The target was the chemotaxis protein CheW from Alteromonadaceae.

Target sequence: MTVSAEQEIISAEEHDDDQMEKAEWLSFKLAGLDYAVDILRVQEIRVWQASTRIPYSPAYVNGLINLRGAIVPIVDLRMRLGLDYREYDEETVTLIMDVEFPEGAKTIGIVVDAISEVIQTNADNSQLSADFDLTIDQAFVSGIADVGEKMIILLNVDTLLRLDI

Starting binder sequence: QRSRRERIRRLLESIPELIQELLERGSERSREQAEPLFRIFLRLLRRYPDFSDLKREVMEIIARHREEYRERRRRQ

A model of the two together, with the target as the first chain:
Amino acid sequence: MTVSAEQEIISAEEHDDDQMEKAEWLSFKLAGLDYAVDILRVQEIRVWQASTRIPYSPAYVNGLINLRGAIVPIVDLRMRLGLDYREYDEETVTLIMDVEFPEGAKTIGIVVDAISEVIQTNADNSQLSADFDLTIDQAFVSGIADVGEKMIILLNVDTLLRLDI
Amino acid sequence: QRSRRERIRRLLESIPELIQELLERGSERSREQAEPLFRIFLRLLRRYPDFSDLKREVMEIIARHREEYRERRRRQ
Repeated sequence: MTVSAEQEIISAEEHDDDQMEKAEWLSFKLAGLDYAVDILRVQEIRVWQASTRIPYSPAYVNGLINLRGAIVPIVDLRMRLGLDYREYDEETVTLIMDVEFPEGAKTIGIVVDAISEVIQTNADNSQLSADFDLTIDQAFVSGIADVGEKMIILLNVDTLLRLDI
Repeated sequence: QRSRRERIRRLLESIPELIQELLERGSERSREQAEPLFRIFLRLLRRYPDFSDLKREVMEIIARHREEYRERRRRQ
């Protein structure tokens, strides 16, 4: 797979001539389902590690980490979305996100079950602002993509990570 | 605040480090998790070709992993 993956990627690049209407997303697993965030909002991917708990913070805020001198809050995405919880394990990763606030961009980490892939969306395979019957708050959803045999929920990082502080 | 280019390079640099960490753990699950990260990394390099110097680092990490895997299977 690994040797073939490099050759497959090189030989499959004949369709990358125009990027103006395509969006790329980093997908991941969360409670058995597929979600994704705009890949241009992802600053870094890290192995999960314990954070420093903040007293009186919302339950979905695990705590803080020191990332290259900056204090970054870490959000448990399962809890933020109201999904079933489970203990973190060796597949658990943290995505360091660039989030837009009225006062400027901020850095916030989210914990997810496992990284999956990069997907590309366009008008043919995705619906933005769709009226879907989803289990999570639709305020956190940018749209839904159909990528082959599965549906992926596209998340709005700015509404999702508005931590109200 | 960091520029867009600096943030993109930081993201690309984080992936080889994560792959190496997963491969050093040696478990089957950790190795399986490294595969999608490798594909993600190469996809990002296509979009951001200025950072192609990072490709050699990842390929060296992957090559070491395959050599170790083949040696473990040579137990026959």

Every structure and binding outcome described here came from computational prediction, and none was measured.

## Candidate 1: R4W/P36D

Built from the starting design, the first reference, R4W/P36D was predicted to be a far weaker binder. In binder helix 1, R4 had only grazed target L40, whereas tryptophan lay against L40 and D17. In helix 2, aspartate kept proline's faint contact with target I115 and S116. A charge beside the nonpolar I115 may have been costly, but the pair did not separate the two effects.

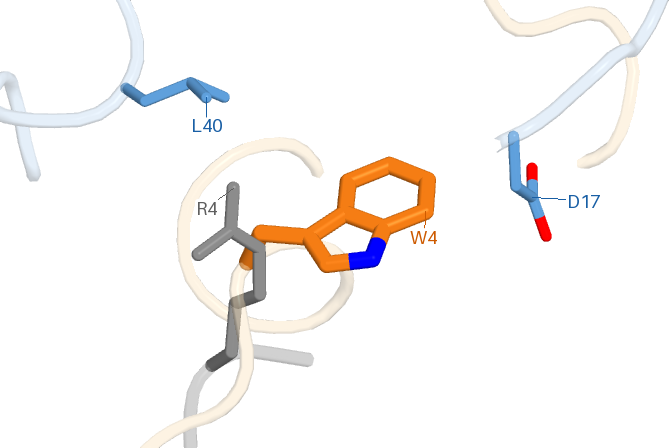
R4W beside target D17 and L40, with the old side chain in gray, the new one in orange and target residues in blue. Dashes in these pictures mark polar contacts in a single prediction; the text counts only contacts that most of the models share.

## Candidate 2: R25Q

With R25Q, predicted binding held steady. The arginine in helix 1 had hydrogen-bonded to the backbone of target E90, while the shorter glutamine only brushed E90 and V47. That bond apparently contributed little, and the reference was kept.

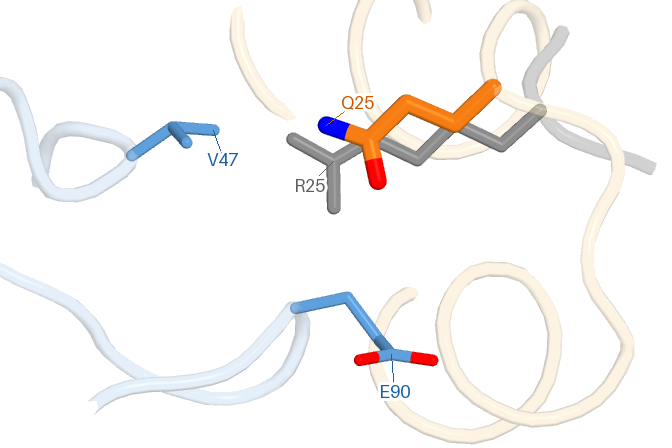
R25Q with target V47 and E90.

## Candidate 3: R39S

R39S amounted to a neutral substitution for modelled binding and was not adopted. Neither arginine nor serine at this helix 2 position made lasting contact with the target. Binder R47 gained packing against target E24, without evident benefit.

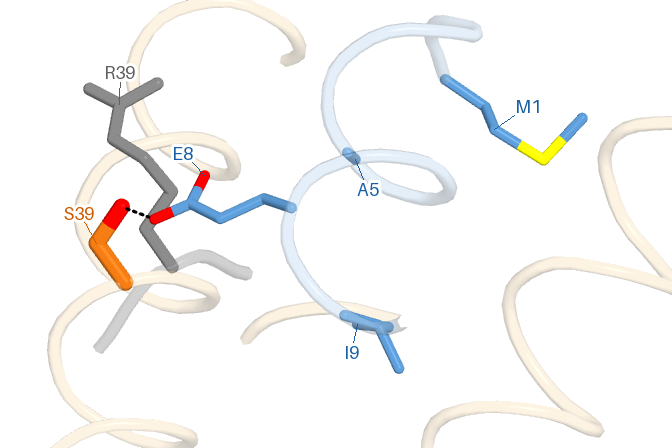
R39S with target M1, A5, E8 and I9.

## Candidate 4: R7Y/R10F

The R7Y/R10F substitutions sharply reduced predicted affinity. In helix 1 of the reference, R7 formed a salt bridge with target D98, and R10 sat near the like-charged target R68. The variant could not be placed reliably on the target, so its contacts were unknown. Two aromatic rings may have suited this charged patch poorly, although neither could be blamed individually.

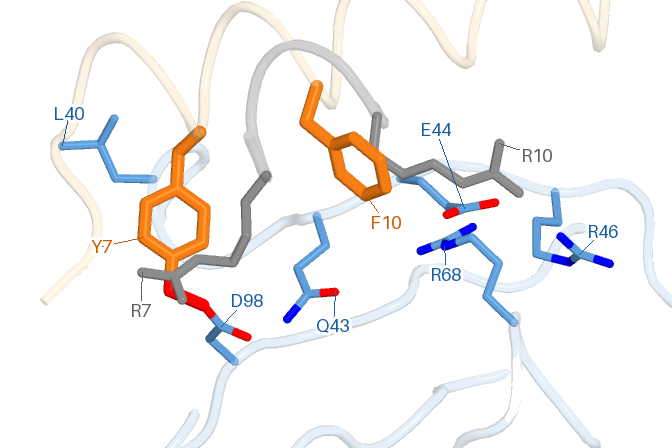
R7Y and R10F with target residues including Q43, R68 and D98.

## Candidate 5: R39Q

For predicted binding, R39Q was neutral, leaving the reference unchanged. Glutamine, like the arginine it replaced, had no persistent partner on the target, and binder R47 again settled against target E24. Together with the serine result, this suggested that position 39 needed neither its length nor its charge.

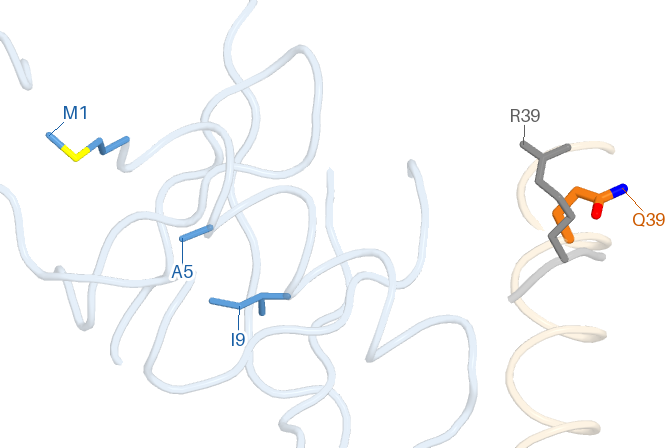
R39Q with target M1, A5 and I9.

## Candidate 6: L42M/L44V

Variant L42M/L44V matched the reference in computed affinity and was set aside. In helix 2, methionine lost the contact L42 had made with target I9, and the shorter valine only just reached target I39, against which L44 had rested. Binder P36 meanwhile moved closer to target I115. Either the lost contacts were minor or this gain offset them.

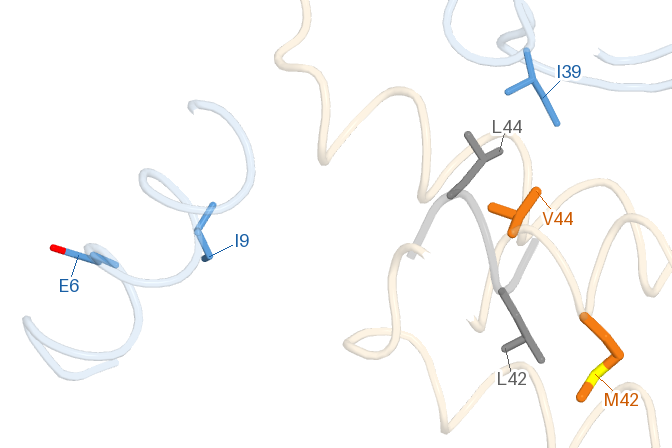
L42M and L44V with target E6, I9 and I39.

## Candidate 7: L11V/Q33N

Made from the same reference, L11V/Q33N was predicted to be the weaker binder. L11 in helix 1 had nestled against target V42, Q43, E44 and I45, with a backbone-to-backbone hydrogen bond to Q43. Valine retained only the V42 contact. In helix 2, asparagine still touched target E91, but bonded to the backbone of E90 where Q33 had used that of E91.

New contacts from binder I8 to target I39 and from binder R66 to target E6 did not compensate. Valine's shorter reach was the likelier cause, though it was not tested alone.

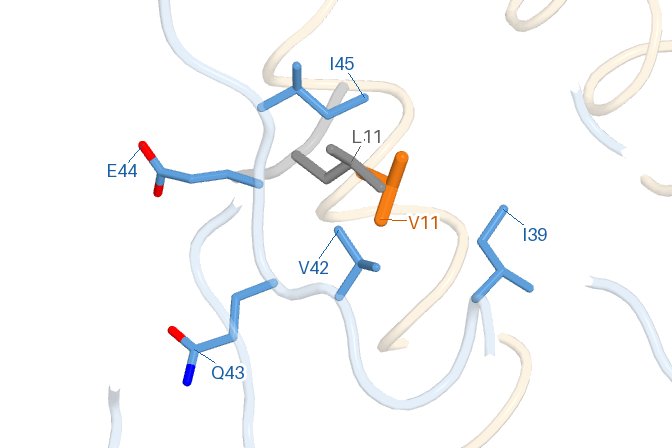
L11V with target I39, V42, Q43, E44 and I45.

## Candidate 8: Q1H/R7K

With Q1H/R7K, modelled binding stayed level, and the reference stood. At the binder's N-terminus, histidine lost glutamine's fleeting contact with target A105. Lysine at position 7 gave up the salt bridge to target D98, merely skimming it along with L40 and V42. Binder R47 gained a hydrogen bond to the backbone of target M20, which left open whether the bridge was dispensable or had been compensated for.

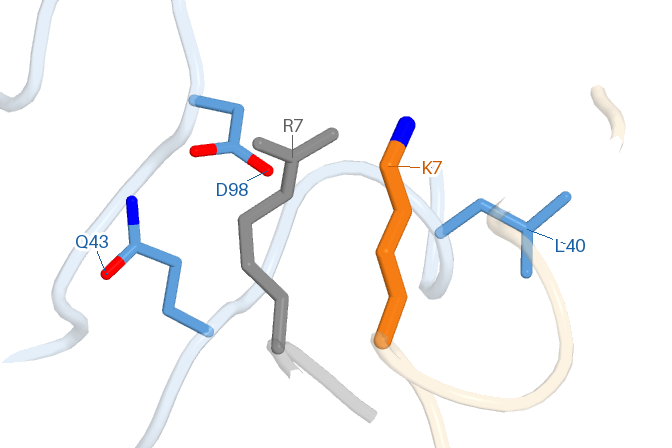
R7K with target L40, Q43 and D98.

## Candidate 9: L11S/E21V

L11S/E21V represented a large downgrade to predicted binding. The helix 1 residues replaced had contacted the target's V42 to I45 stretch (L11) and V47 (E21), and the variant yielded no trustworthy bound arrangement. Small, polar serine would be expected to cover V42 and I45 poorly. That fitted the earlier loss with valine at position 11, although E21V may also have contributed.

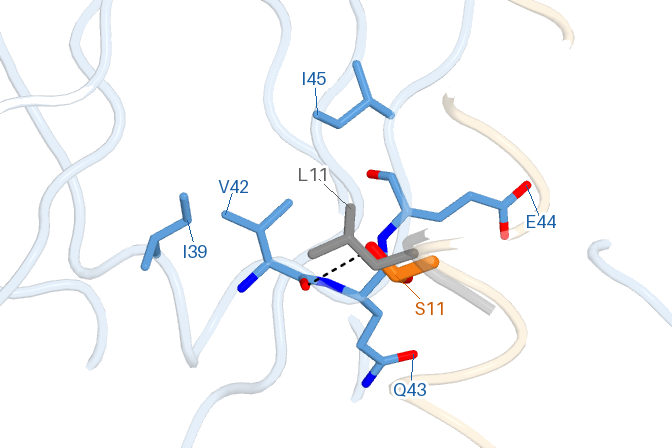
L11S with target I39, V42, Q43, E44 and I45.

## Candidate 10: R29Q/I40A

The R29Q/I40A substitutions, both in helix 2, reduced predicted affinity. R29 had formed salt bridges with the target's acidic loop of D89, E90 and E91, while lying near target R86. Uncharged glutamine only leaned against E90. I40 had covered target L26, E117 and V118, of which alanine reached just V118. The binder also shifted on the target. Lost charge pairing, lost hydrophobic bulk or both could have been responsible.

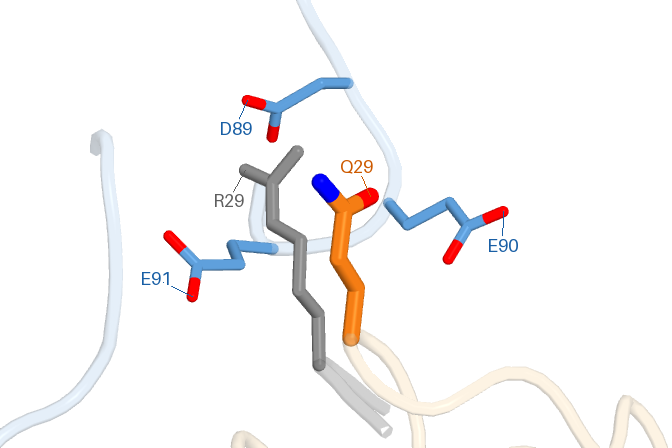
R29Q with target D89, E90 and E91.

## Candidate 11: P36E

For modelled binding, P36E was detrimental. Glutamate touched target I115 and S116 as lightly as proline had, and binder R10 gained a hydrogen bond to target Q43, so the contacts alone did not explain the decline. As with aspartate in candidate 1, a negative charge was plausibly unwelcome beside I115 on this largely acidic target.

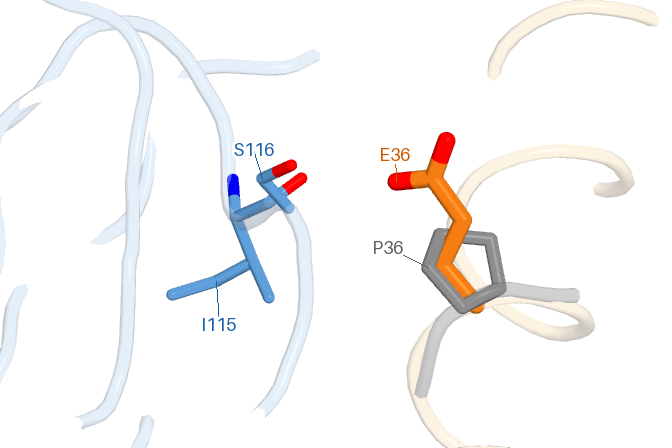
P36E with target I115 and S116.

## Candidate 12: R7K

Variant R7K equalled the reference in predicted affinity and was not retained. The salt bridge to target D98 disappeared, and lysine found no stable replacement. Tested alone, the substitution suggested that this bridge was dispensable, so its loss was unlikely to explain candidate 4 by itself.

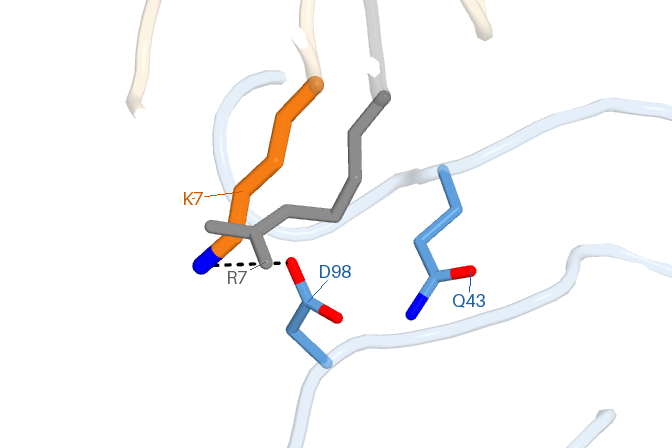
R7K with target Q43 and D98.

## Candidate 13: R2L/R29K

Built from the starting design, R2L/R29K was predicted to be the stronger binder and became the reference. Position 2, in the N-terminal loop, made no sustained target contact as arginine or leucine. Lysine at position 29 kept the salt bridge to target D89 and remained near R86, but lost the bridges to E90 and E91, resting against E91 instead.

Unlike glutamine, lysine preserved a positive charge facing the acidic loop. The contacts did not reveal why the pair improved on the original arginines, and neither substitution could be credited alone.

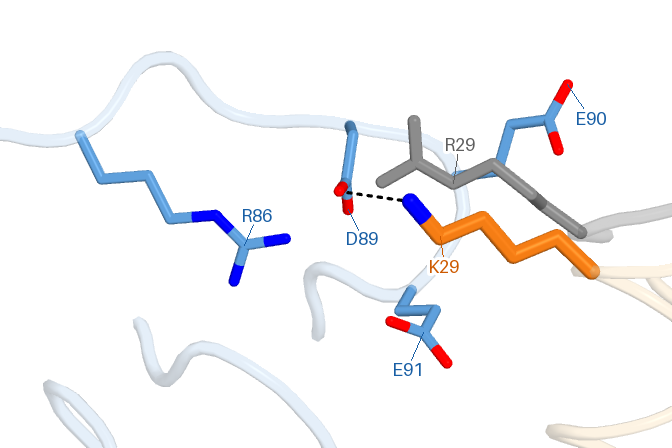
R29K with target R86, D89, E90 and E91.

## Candidate 14: P36V

With P36V, predicted binding improved, and the variant became the reference, carrying R2L/R29K with it. Proline had by now rested against target I115, and valine extended that contact to S116. The gain came despite the loss of binder K29's salt bridge to target D89, and of contacts from binder L37 to target I115 and binder I40 to target L26.

A small hydrophobic side chain probably suited this strand better than the acidic ones tried earlier. Removing proline may also have steadied helix 2, but that alone was evidently insufficient, since glutamate had removed it too.

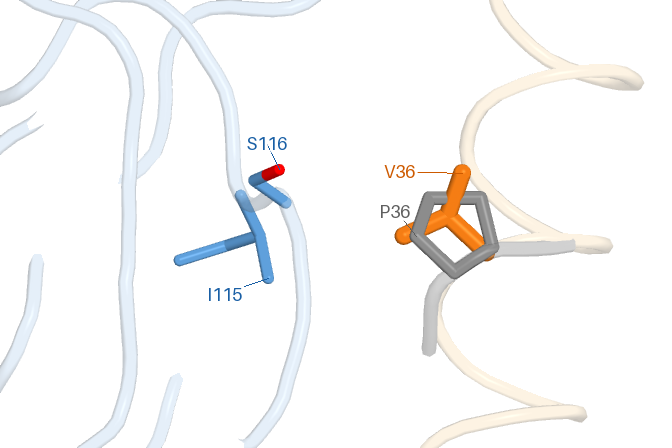
P36V with target I115 and S116.

## Candidate 15: L22F/I62L

L22F/I62L counted as neutral for computed binding and was not carried forward. In helix 1, phenylalanine kept leucine's contact with target V47 and also reached V93. Position 62 in helix 3 had no regular target contact with either side chain. Binder Q33 gained contact with target A114 and a hydrogen bond to the I115 backbone, while binder R47 lost its packing against target E24. The broader contact brought no net advantage.

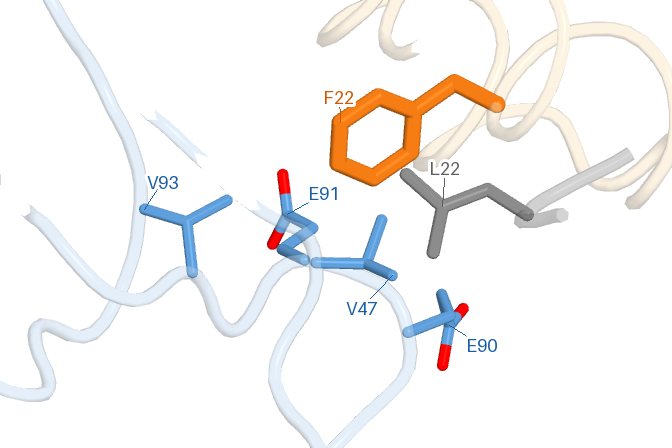
L22F with target V47, E90, E91 and V93.

## Candidate 16: R25Q/A63E

The R25Q/A63E substitutions were neutral with respect to predicted affinity, so the reference remained. R25 now lay against target V47, whereas glutamine only grazed V47 and E90. Neither alanine nor glutamate at position 63 in helix 3 engaged the target. As in candidate 2, arginine at position 25 appeared optional.

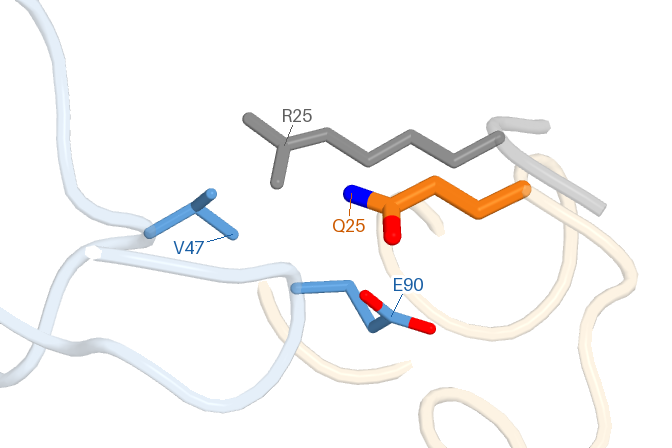
R25Q with target V47 and E90.

## Candidate 17: R72W

For predicted binding, R72W was neutral, and it was not kept. This helix 3 position lay away from the target, so presumably neither arginine's charge nor tryptophan's ring had anything to engage.

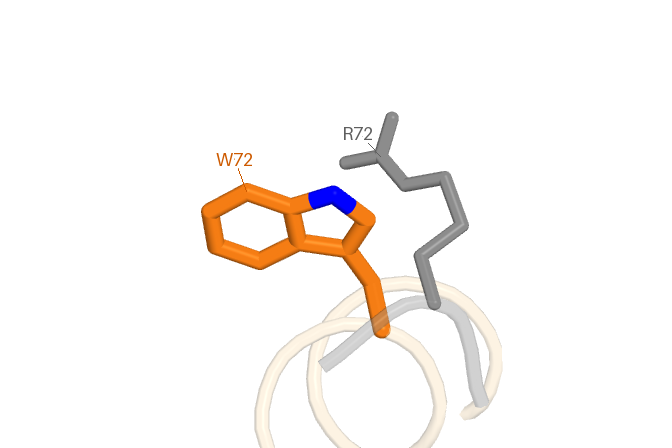
R72W, with no target residue close enough to be drawn.

## What the predictions favored

The best design was candidate 14, combining R2L/R29K/P36V. It had a confidently modelled interface and was predicted to bind far better than the starting design.

Final binder sequence: QLSRRERIRRLLESIPELIQELLERGSEKSREQAEVLFRIFLRLLRRYPDFSDLKREVMEIIARHREEYRERRRRQ

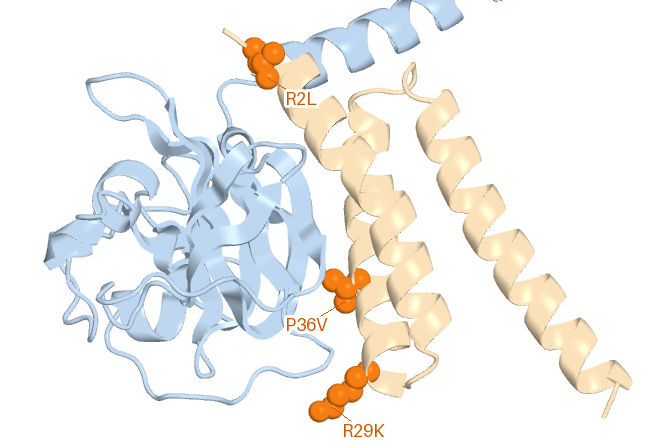
The whole final complex, with the target in pale blue, the binder in pale orange and side chains that differ from the start as orange spheres.

Binder helices 1 and 2 carried the modelled interface. In helix 1, L11 sat against target I39, V42, E44 and I45, and S14 hydrogen-bonded to the I45 backbone. L18 covered target I45 to V47, with binder E21, L22 and R25 also meeting V47. In helix 2, V36 lay against target I115 and S116, I40 against E117 and V118, and L44 against I39 and V118. Salt bridges joined binder R4 and R47 to target E24, and binder R7 and R10 to target D98.

The clearest preference was for a small hydrophobic side chain at binder position 36, where valine helped and glutamate hurt in single substitutions. Evidence from paired substitutions favored leucine-sized hydrophobic side chains at positions 11 and 40 and a positive charge at 29, lysine in the best design. Position 7 accepted arginine or lysine, positions 25 and 39 tolerated glutamine, and the helix 3 changes offered no gain.

The predictions argued against acidic residues at binder position 36 and, more tentatively, against shrinking L11 or I40, neutralizing position 29, or placing aromatic rings at both 7 and 10.